Nanobody mutations against flagellar protein FliL

The target is flagellar protein FliL from Alteromonadaceae: MLSKKWRWIGLICLMMSGQNAMGAYAYYGLEPDIVTNYLSESSKNLGYVRVTVELMLEDANHLETAEHHAPLLRATTIDIFGRQPEEKVKSLTGREEIRQDVLRTLRELMQQETGSPLVKDVIFTKYLYQG

The starting nanobody, numbered sequentially: QVQLVESGGGLVQAGGSLRLSCAASGRGFTIIYMGWFRQAPGKERDIVAAIFFENGRTYYADSVKGRFTISRDNAKNTVYLQMNSLKPEDTAVYYCNALYLDTVTDELYKSWGQGTQVTVSS

The two are predicted to dock like this:
């Protein structure tokens, strides 16, 4: 029972106790939801997007490392959204391109910081925009 | 739920400076951004500047870049707009605006201040 929202592991629910859940994927949520700007075309309004981001980790043993680097993972994701043009943020194709860019960038970043890409996939479970 | 209290407006000569402040109060919220909009007579309300609390990223309208600076007090939910080199076209009602997350309902809300008049005489 989570204290806020039901953002749960979609594949395997081995309580995040799982140092020995070898070969099982784990999910790490970048909580709270990311709410940040994108490049708005209007000078009259501030555009923003709200995203729930789940990171699928290669192995449950990576949970502690992901948590340790969470501020960097989160800040990087926010920065990527902040550079996106409005039309890309608001389109289904653009959303997928952003997701792939986040995935690639986070994997490169974790490779540099830890020696392992850590992140198998990035999942947007909520994606809302206003602007 | 979140209330915004503005101060610092007034009458100033062209080339002068003013500092606006806005404090957010309430319970159970996380500020996403705070900022300033302005509305001159006969014109629509336009964004002036904003600051996102999580990473400190700022936004400035082109018309104020280099002259205005938005900042926040990390110990308070308070933002400041330092307005330097003021011009008559900066004359407007300046409104504080906040986007916040209600930590109980998990919903985003906007709040607006009552506005403060800034008048720049030539």
């Amino acid at each position: 029972m989570l204290s806020k929202k039901w953002r749960w592991i979609g594949l395997i629910c081995l309580m995040m106790s799982g140092q020995n859940a070898m070969g099982a994927y784990a999910y790490y949520g970048l909580e709270p939801d990311i709410v940040t700007n994108y490049l708005s075309e209007s000078s009259k309004n501030l555009g923003y997007v709200r995203v729930t981001v789940e990171l699928m980790l290669e192995d449950a043993n990576h949970l502690e490392t992901a948590e340790h680097h969470a501020p960097l993972l989160r800040a990087t994701t926010i920065d990527i959204f902040g550079r996106q043009p409005e039309e890309k943020v608001k389109s289904l194709t653009g959303r997928e391109e952003i997701r792939q860019d986040v995935l690639r960038t986070l994997r490169e970043l974790m490779q540099q910081e830890t020696g392992s890409p850590l992140v198998k996939d990035v999942i947007f479970t909520k994606y809302l925009y206003q602007g | 739920q979140v209330q915004l209290v503005e101060s610092g407006g007034g009458l100033v000569q062209a080339g002068g400076s003013l500092r606006l402040s806005c404090a957010a109060s309430g319970r159970g919220f996380t500020i996403i951004y705070m900022g300033w909009f302005r509305q001159a007579p006969g014109k629509e309300r336009d964004i002036v500047a904003a600051i996102f609390f999580e990473n400190g990223r700022t936004y400035y309208a082109d018309s104020v870049k280099g002259r205005f600076t938005i900042s926040r007090d990390n110990a308070k939910n308070t933002v400041y707009l330092q307005m330097n080199s003021l011009k008559p076209e900066d004359t407007a009602v300046y409104y504080c605006n906040a986007l916040y997350l209600d930590t109980v309902t998990d919903e985003l809300y906007k709040s607006w201040g009552q506005g403060t008049q800034v008048t720049v005489s030539s």

Nothing was measured in a laboratory; every structure and outcome here is a computer prediction.

1. The first candidate changed nanobody leucine 101 to isoleucine and aspartate 106 to asparagine, both in CDR3. Leu101 had grazed target Arg50, while Asp106 made a salt bridge and a backbone hydrogen bond with it. The ranking was essentially unchanged, so the start remained the working design. Asn106 kept the hydrogen bond, suggesting that the charge was dispensable.

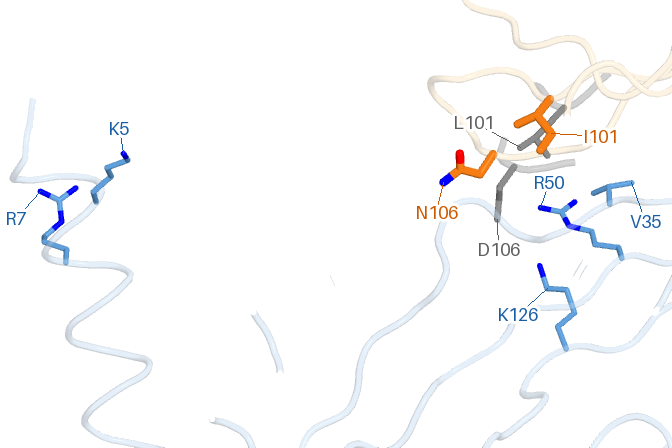
Leucine 101 to isoleucine and aspartate 106 to asparagine, with old side chains gray, new ones orange and target residues, including Val35 and Arg50, blue. Throughout, dashed lines are the polar contacts of just the one model drawn; the text follows the consensus of the predictions, so the two can differ.

2. Leucine 99 to alanine was paired with lysine 110 to methionine. Leu99 had packed against target Tyr48, which Lys110 only brushed. This candidate came out far behind in the prediction, with no reliable pose. Alanine may have been too short to cover the aromatic ring.

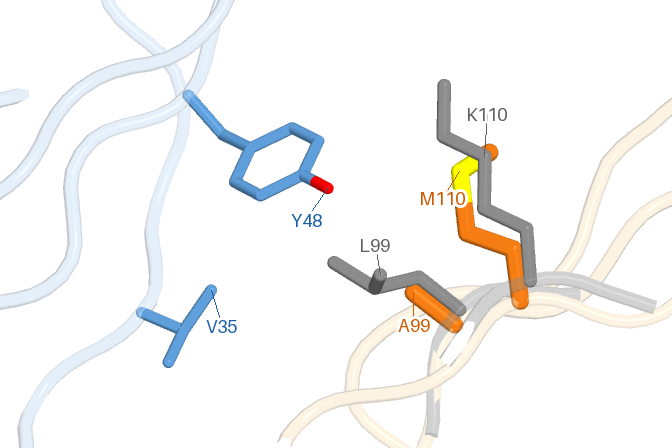
Leucine 99 to alanine and lysine 110 to methionine, near target Val35 and Tyr48.

3. In CDR2, phenylalanine 52 to threonine joined asparagine 55 to tyrosine. Phe52 had rested on target Thr36 and Asn37; Asn55 had skimmed target Ile78. The pair was expected to hurt. Tyr55 reached target Ala75 and Ile78, but the smaller Thr52 hardly met the target, a loss that may have outweighed the gain.

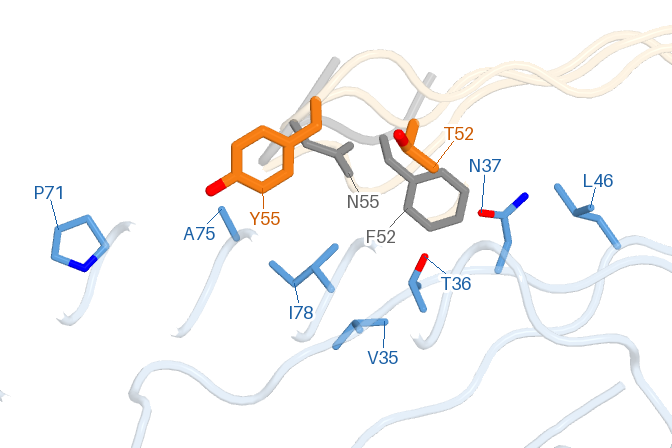
Phenylalanine 52 to threonine and asparagine 55 to tyrosine, near target Thr36, Asn37, Ala75 and Ile78.

4. Phenylalanine 52 to tyrosine and lysine 110 to aspartate altered the contact with target Thr36 and Asn37 and the light touch on target Tyr48, respectively. The candidate ranked lower. Tyr52 hydrogen-bonded to the backbone of target Val35 but left Asn37, and Asp110 made no lasting contact. These contacts did not clearly explain the drop.

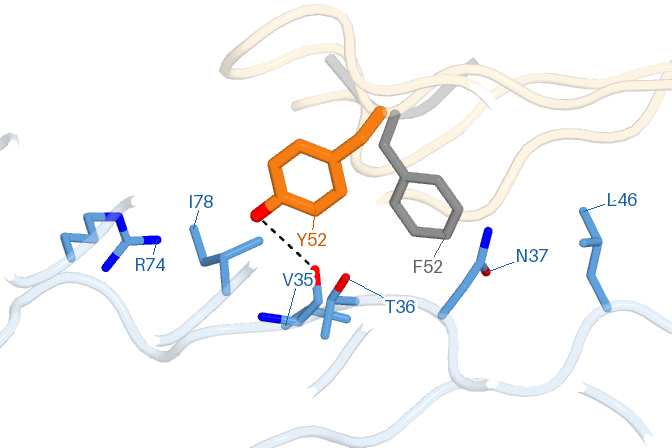
Phenylalanine 52 to tyrosine, near target Val35, Thr36, Asn37 and Ile78.

5. This candidate combined glycine 28 to asparagine, tyrosine 33 to glutamine, asparagine 55 to aspartate and lysine 110 to glutamate. Only Tyr33, in CDR1, had made a substantial contact, with target Leu46. By the model, binding became much less likely. No dependable pose emerged, leaving the cause unclear.

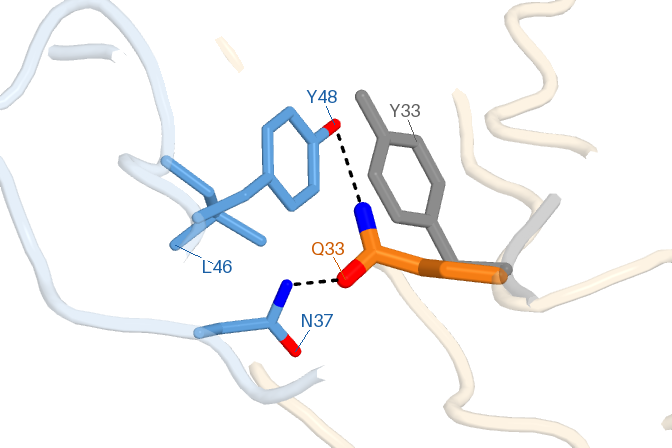
Tyrosine 33 to glutamine, near target Asn37, Leu46 and Tyr48.

6. Next came tyrosine 33 to serine, asparagine 55 to tyrosine, asparagine 97 to serine and threonine 105 to asparagine. Tyr33 had lain against target Leu46 and Asn55 lightly against target Ile78; the others lacked stable contacts. The candidate came out ahead in the prediction and became the working design. Ser33 hydrogen-bonded to target Asn37, Tyr55 covered Ile78 and Ser97 met Leu46. The pose shifted, bringing framework Phe37 onto target Lys44 and Leu46. The smaller serines may have made room for this.

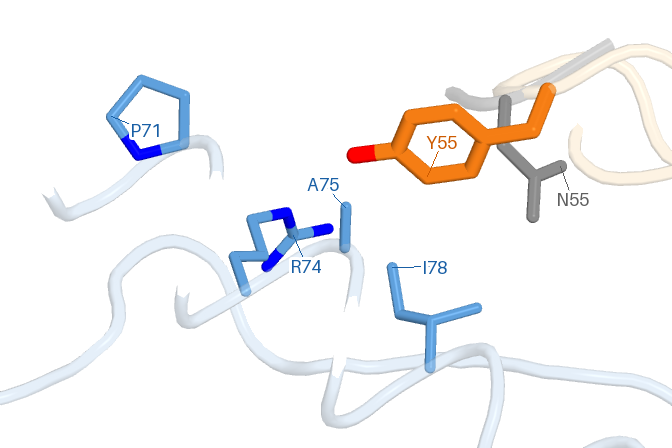
Asparagine 55 to tyrosine, near target Pro71, Arg74, Ala75 and Ile78.

7. Alanine 98 to leucine accompanied leucine 99 to tyrosine. Ala98 had just reached target Leu46, and Leu99 had packed against target Leu46 and Tyr48. The mutations were predicted to be very harmful. Both positions lost Leu46, and the framework lost its polar links to target Lys44, perhaps because the added bulk prevented close seating.

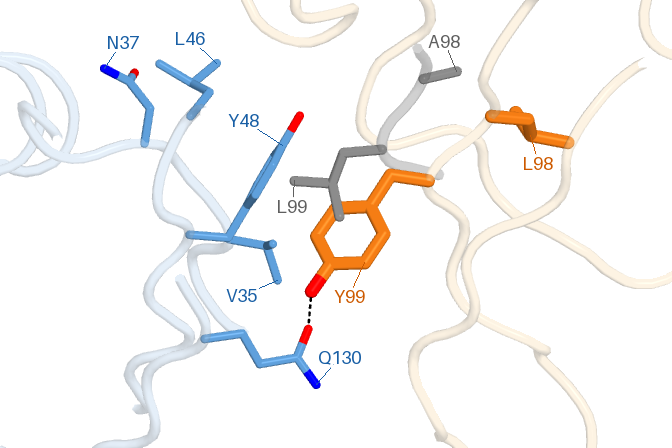
Alanine 98 to leucine and leucine 99 to tyrosine, near target Leu46 and Tyr48.

8. The mutations here were serine 33 to aspartate, phenylalanine 52 to serine, serine 97 to threonine and leucine 101 to tyrosine. In order, the old residues had touched target Asn37, Val35 and Thr36, Leu46, and, faintly, Arg50. The candidate ranked far lower and could not be placed with confidence. Lost hydrophobic packing at 52 was one possible cause.

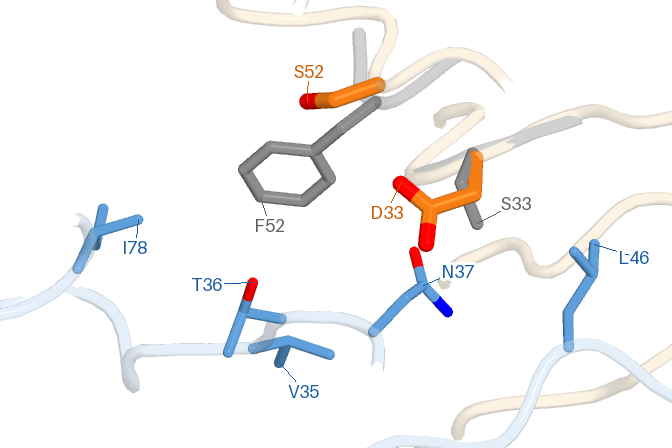
Serine 33 to aspartate and phenylalanine 52 to serine, laid onto the earlier design's pose near target Val35, Thr36 and Asn37.

9. Serine 33 to alanine and serine 97 to asparagine came with leucine 99 to phenylalanine and leucine 108 to isoleucine. The serines had met target Asn37 and Leu46, and the leucines had together covered target Val35, Leu46, Tyr48 and Arg50. The set was expected to hurt badly. The pose was uncertain, possibly because that hydrophobic patch depended on side-chain shape.

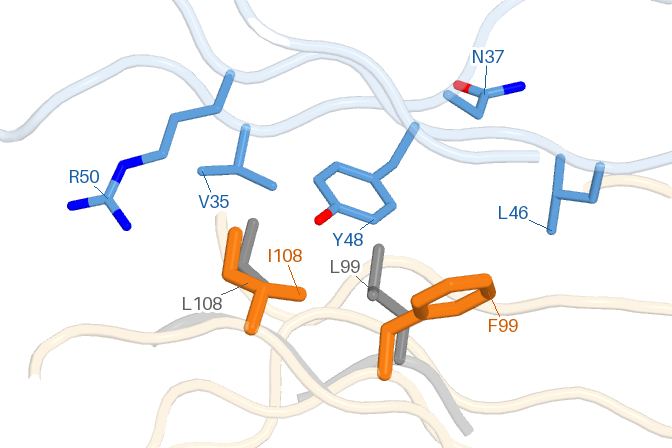
Leucine 99 to phenylalanine and leucine 108 to isoleucine, near target Val35, Leu46, Tyr48 and Arg50.

10. This candidate carried tyrosine 59 to tryptophan, serine 97 to lysine, leucine 101 to tryptophan and aspartate 106 to glutamine. Tyr59, in CDR2, had packed on target Leu39 and hydrogen-bonded to the backbone of target Ser40 and Glu41. Ser97 had touched target Leu46, and the other two target Arg50. The prediction put it far behind, without a credible pose. Every replacement was larger, so crowding was plausible.

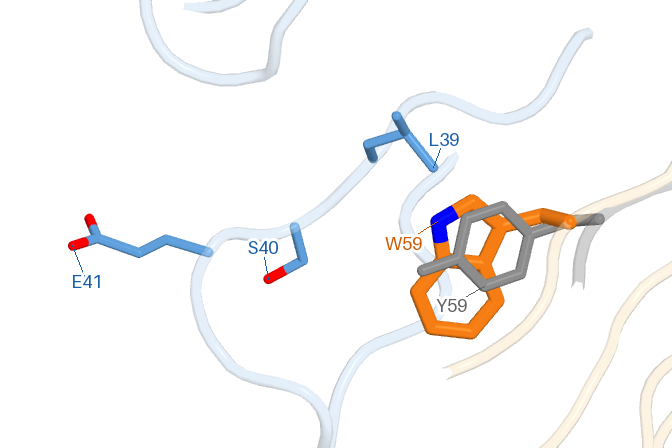
Tyrosine 59 to tryptophan, near target Leu39, Ser40 and Glu41.

11. Phenylalanine 52 to leucine was tried with arginine 57 to threonine. Phe52 had packed against target Val35 and Thr36, and Arg57 had hydrogen-bonded to Thr36. The model found this candidate more likely to bind, and it became the working design. Leu52 stayed on Thr36, while Thr57 held no contact. The contacts did not explain the gain.

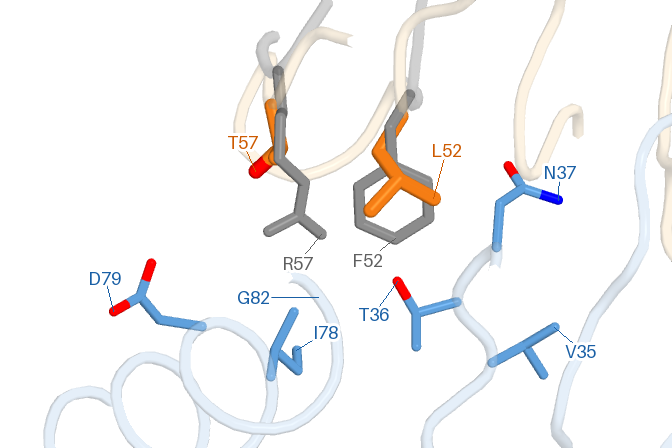
Phenylalanine 52 to leucine and arginine 57 to threonine, near target Val35, Thr36 and Asn37.

12. Serine 33 to tyrosine and threonine 57 to arginine, both reversions, joined tyrosine 55 to glycine and lysine 110 to glutamate. Ser33 had bonded to target Asn37, Tyr55 had covered target Ala75 and Ile78, and Lys110 had engaged target Asn45, Leu46 and Tyr48; Thr57 had been free. The candidate ranked much lower. Gly55 and Glu110 lost their contacts, and Arg57 paired with target Asp79 but approached the like-charged target Arg83. Tyr33 returned to Leu46, perhaps displacing framework Phe37, which left it as the pose shifted.

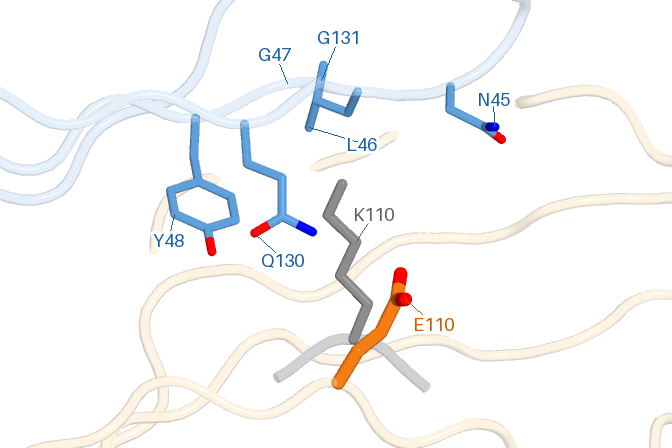
Lysine 110 to glutamate, near target Asn45, Leu46 and Tyr48.

13. Isoleucine 32 to glutamate and tyrosine 59 to leucine replaced the residues lying on target Val35 and on the target's Leu39–Glu41 loop. Predicted binding became far less likely, and no convincing pose was found. A charge beside valine or the missing tyrosine hydroxyl could each have been responsible.

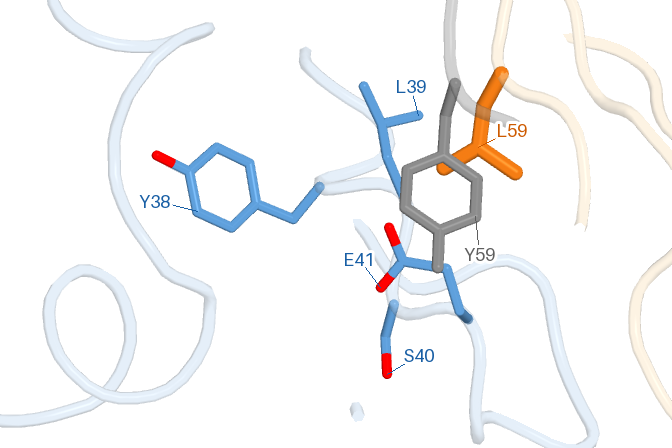
Tyrosine 59 to leucine, near target Leu39, Ser40 and Glu41.

14. This candidate combined serine 33 to tyrosine, leucine 52 to tryptophan, tyrosine 55 to asparagine and aspartate 106 to asparagine. In order, the old residues had contacted target Asn37, Thr36, Ala75 and Ile78, and Arg50. It came out behind in the prediction. Tyr33 and Trp52 both reached target Leu46, and in the shifted pose framework Phe37 lost target Lys44 through Leu46. The large rings may have competed with the framework for that loop.

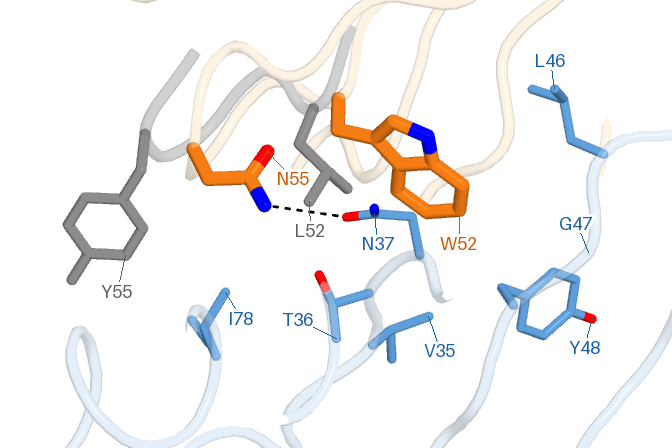
Leucine 52 to tryptophan and tyrosine 55 to asparagine, near target Thr36, Asn37, Leu46 and Ile78.

15. Serine 33 to phenylalanine and aspartate 106 to glycine changed the partners of target Asn37 and Arg50. Together they were predicted to be severely harmful. No pose could be trusted, though a ring at 33 might again have obstructed the framework's approach.

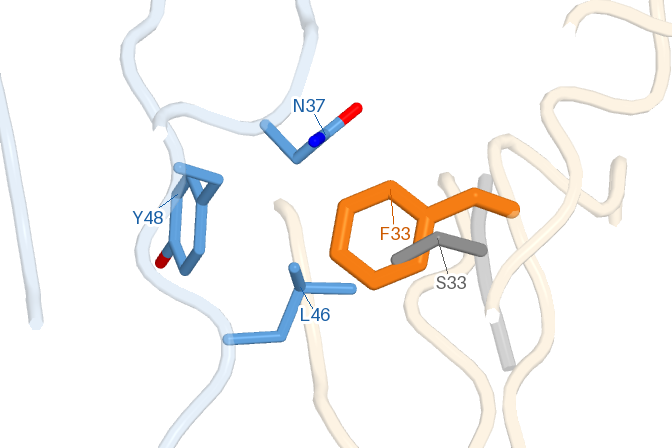
Serine 33 to phenylalanine, near target Asn37, Leu46 and Tyr48.

16. Tyrosine 59 to lysine came with leucine 101 to phenylalanine. Tyr59 had held the target's Leu39–Glu41 loop, and Leu101 had grazed target Arg50. The ranking fell sharply. Phe101 gained target Val35, but Lys59 kept only Leu39, and nanobody Glu54 lost its salt bridge to target Arg74. The missing hydrogen bonds to the loop probably contributed.

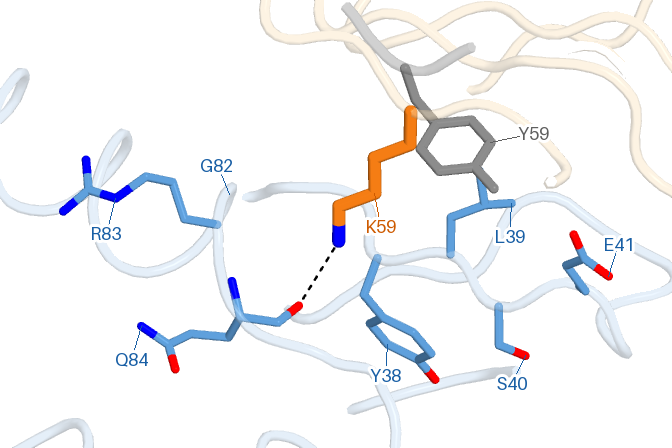
Tyrosine 59 to lysine, near target Leu39, Ser40 and Glu41.

17. Aspartate 106 to glycine was paired with lysine 110 to glutamate. Asp106 had formed a salt bridge and a backbone hydrogen bond with target Arg50; Lys110 had hydrogen-bonded to target Asn45 and Leu46 and packed on target Tyr48. The pair was expected to help and entered the working design. Gly106 kept the backbone bond, Glu110 only brushed Asn45, and nanobody Ser33 lost its bond to target Asn37. These losses could not explain the gain, but the result pointed to Phe33 as the likelier problem in candidate 15.

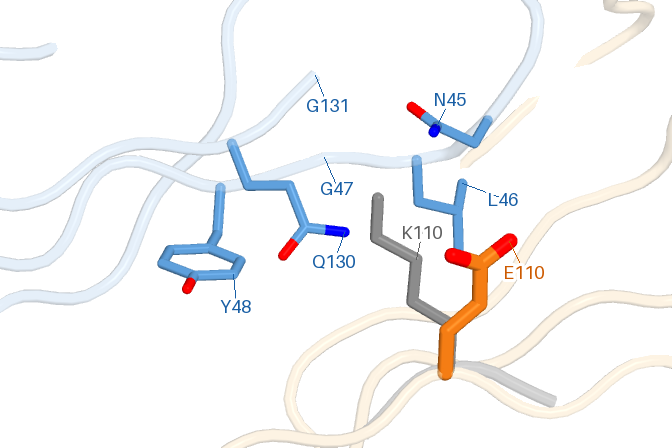
Lysine 110 to glutamate, near target Asn45, Leu46 and Tyr48.

18. Tyrosine 55 to isoleucine accompanied tyrosine 59 to histidine. Tyr55 had packed on target Ile78 and hydrogen-bonded to the backbone of target Val35, while Tyr59 had bonded to that of target Ser40 and Glu41. The candidate came out far behind in the prediction. Ile55 packed along the target helix at Ala75, Ile78 and Asp79, and His59 touched only target Leu39. Packing apparently could not replace the lost hydrogen bonds.

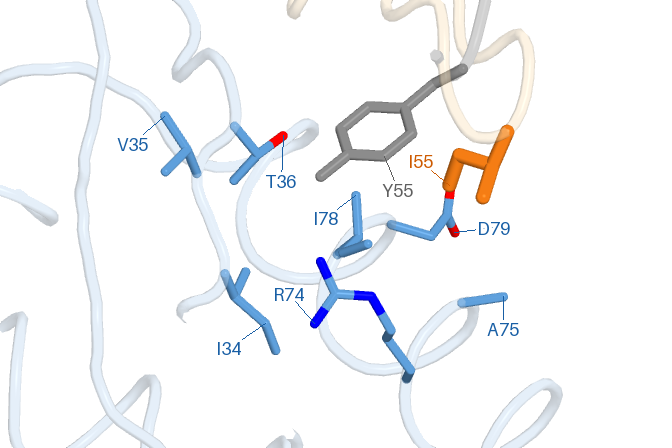
Tyrosine 55 to isoleucine, near target Val35, Ala75, Ile78 and Asp79.

Candidate 17 was the best overall, ranking far above the start with a confidently predicted interface. It carried the mutations of candidates 6, 11 and 17: QVQLVESGGGLVQAGGSLRLSCAASGRGFTIISMGWFRQAPGKERDIVAAILFEYGTTYYADSVKGRFTISRDNAKNTVYLQMNSLKPEDTAVYYCSALYLDTVNGELYESWGQGTQVTVSS

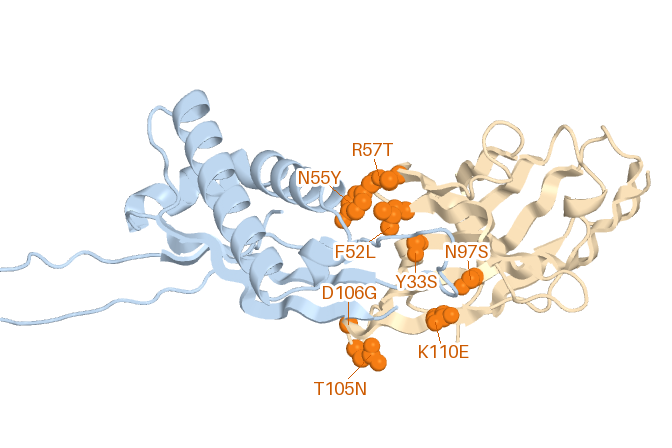
The final complex, with the target pale blue, the nanobody pale orange and side chains that differ from the start as orange spheres.

No mutation was tested alone, so preferences at single positions remained inferences. The predictions favored hydrophobic cover of the target's strands: nanobody Ile32 on Val35, Leu52 on Thr36 and Asn37, and Leu99 and Leu108 on Tyr48. They also favored nanobody Tyr55 and Tyr59, which combined packing with hydrogen bonds to the target backbone, and Glu54 opposite target Arg74. Small serines at 33 and 97 appeared to let framework Phe37 reach the target's Lys44–Leu46 loop, with framework Glu44 and Asp46 pairing with Lys44. At nanobody position 106, the backbone bond to target Arg50 seemed sufficient without a charge. The changes to avoid, by these predictions, were restoring a ring at 33, placing a small polar residue or a larger ring at 52, and replacing Tyr59 or Leu99.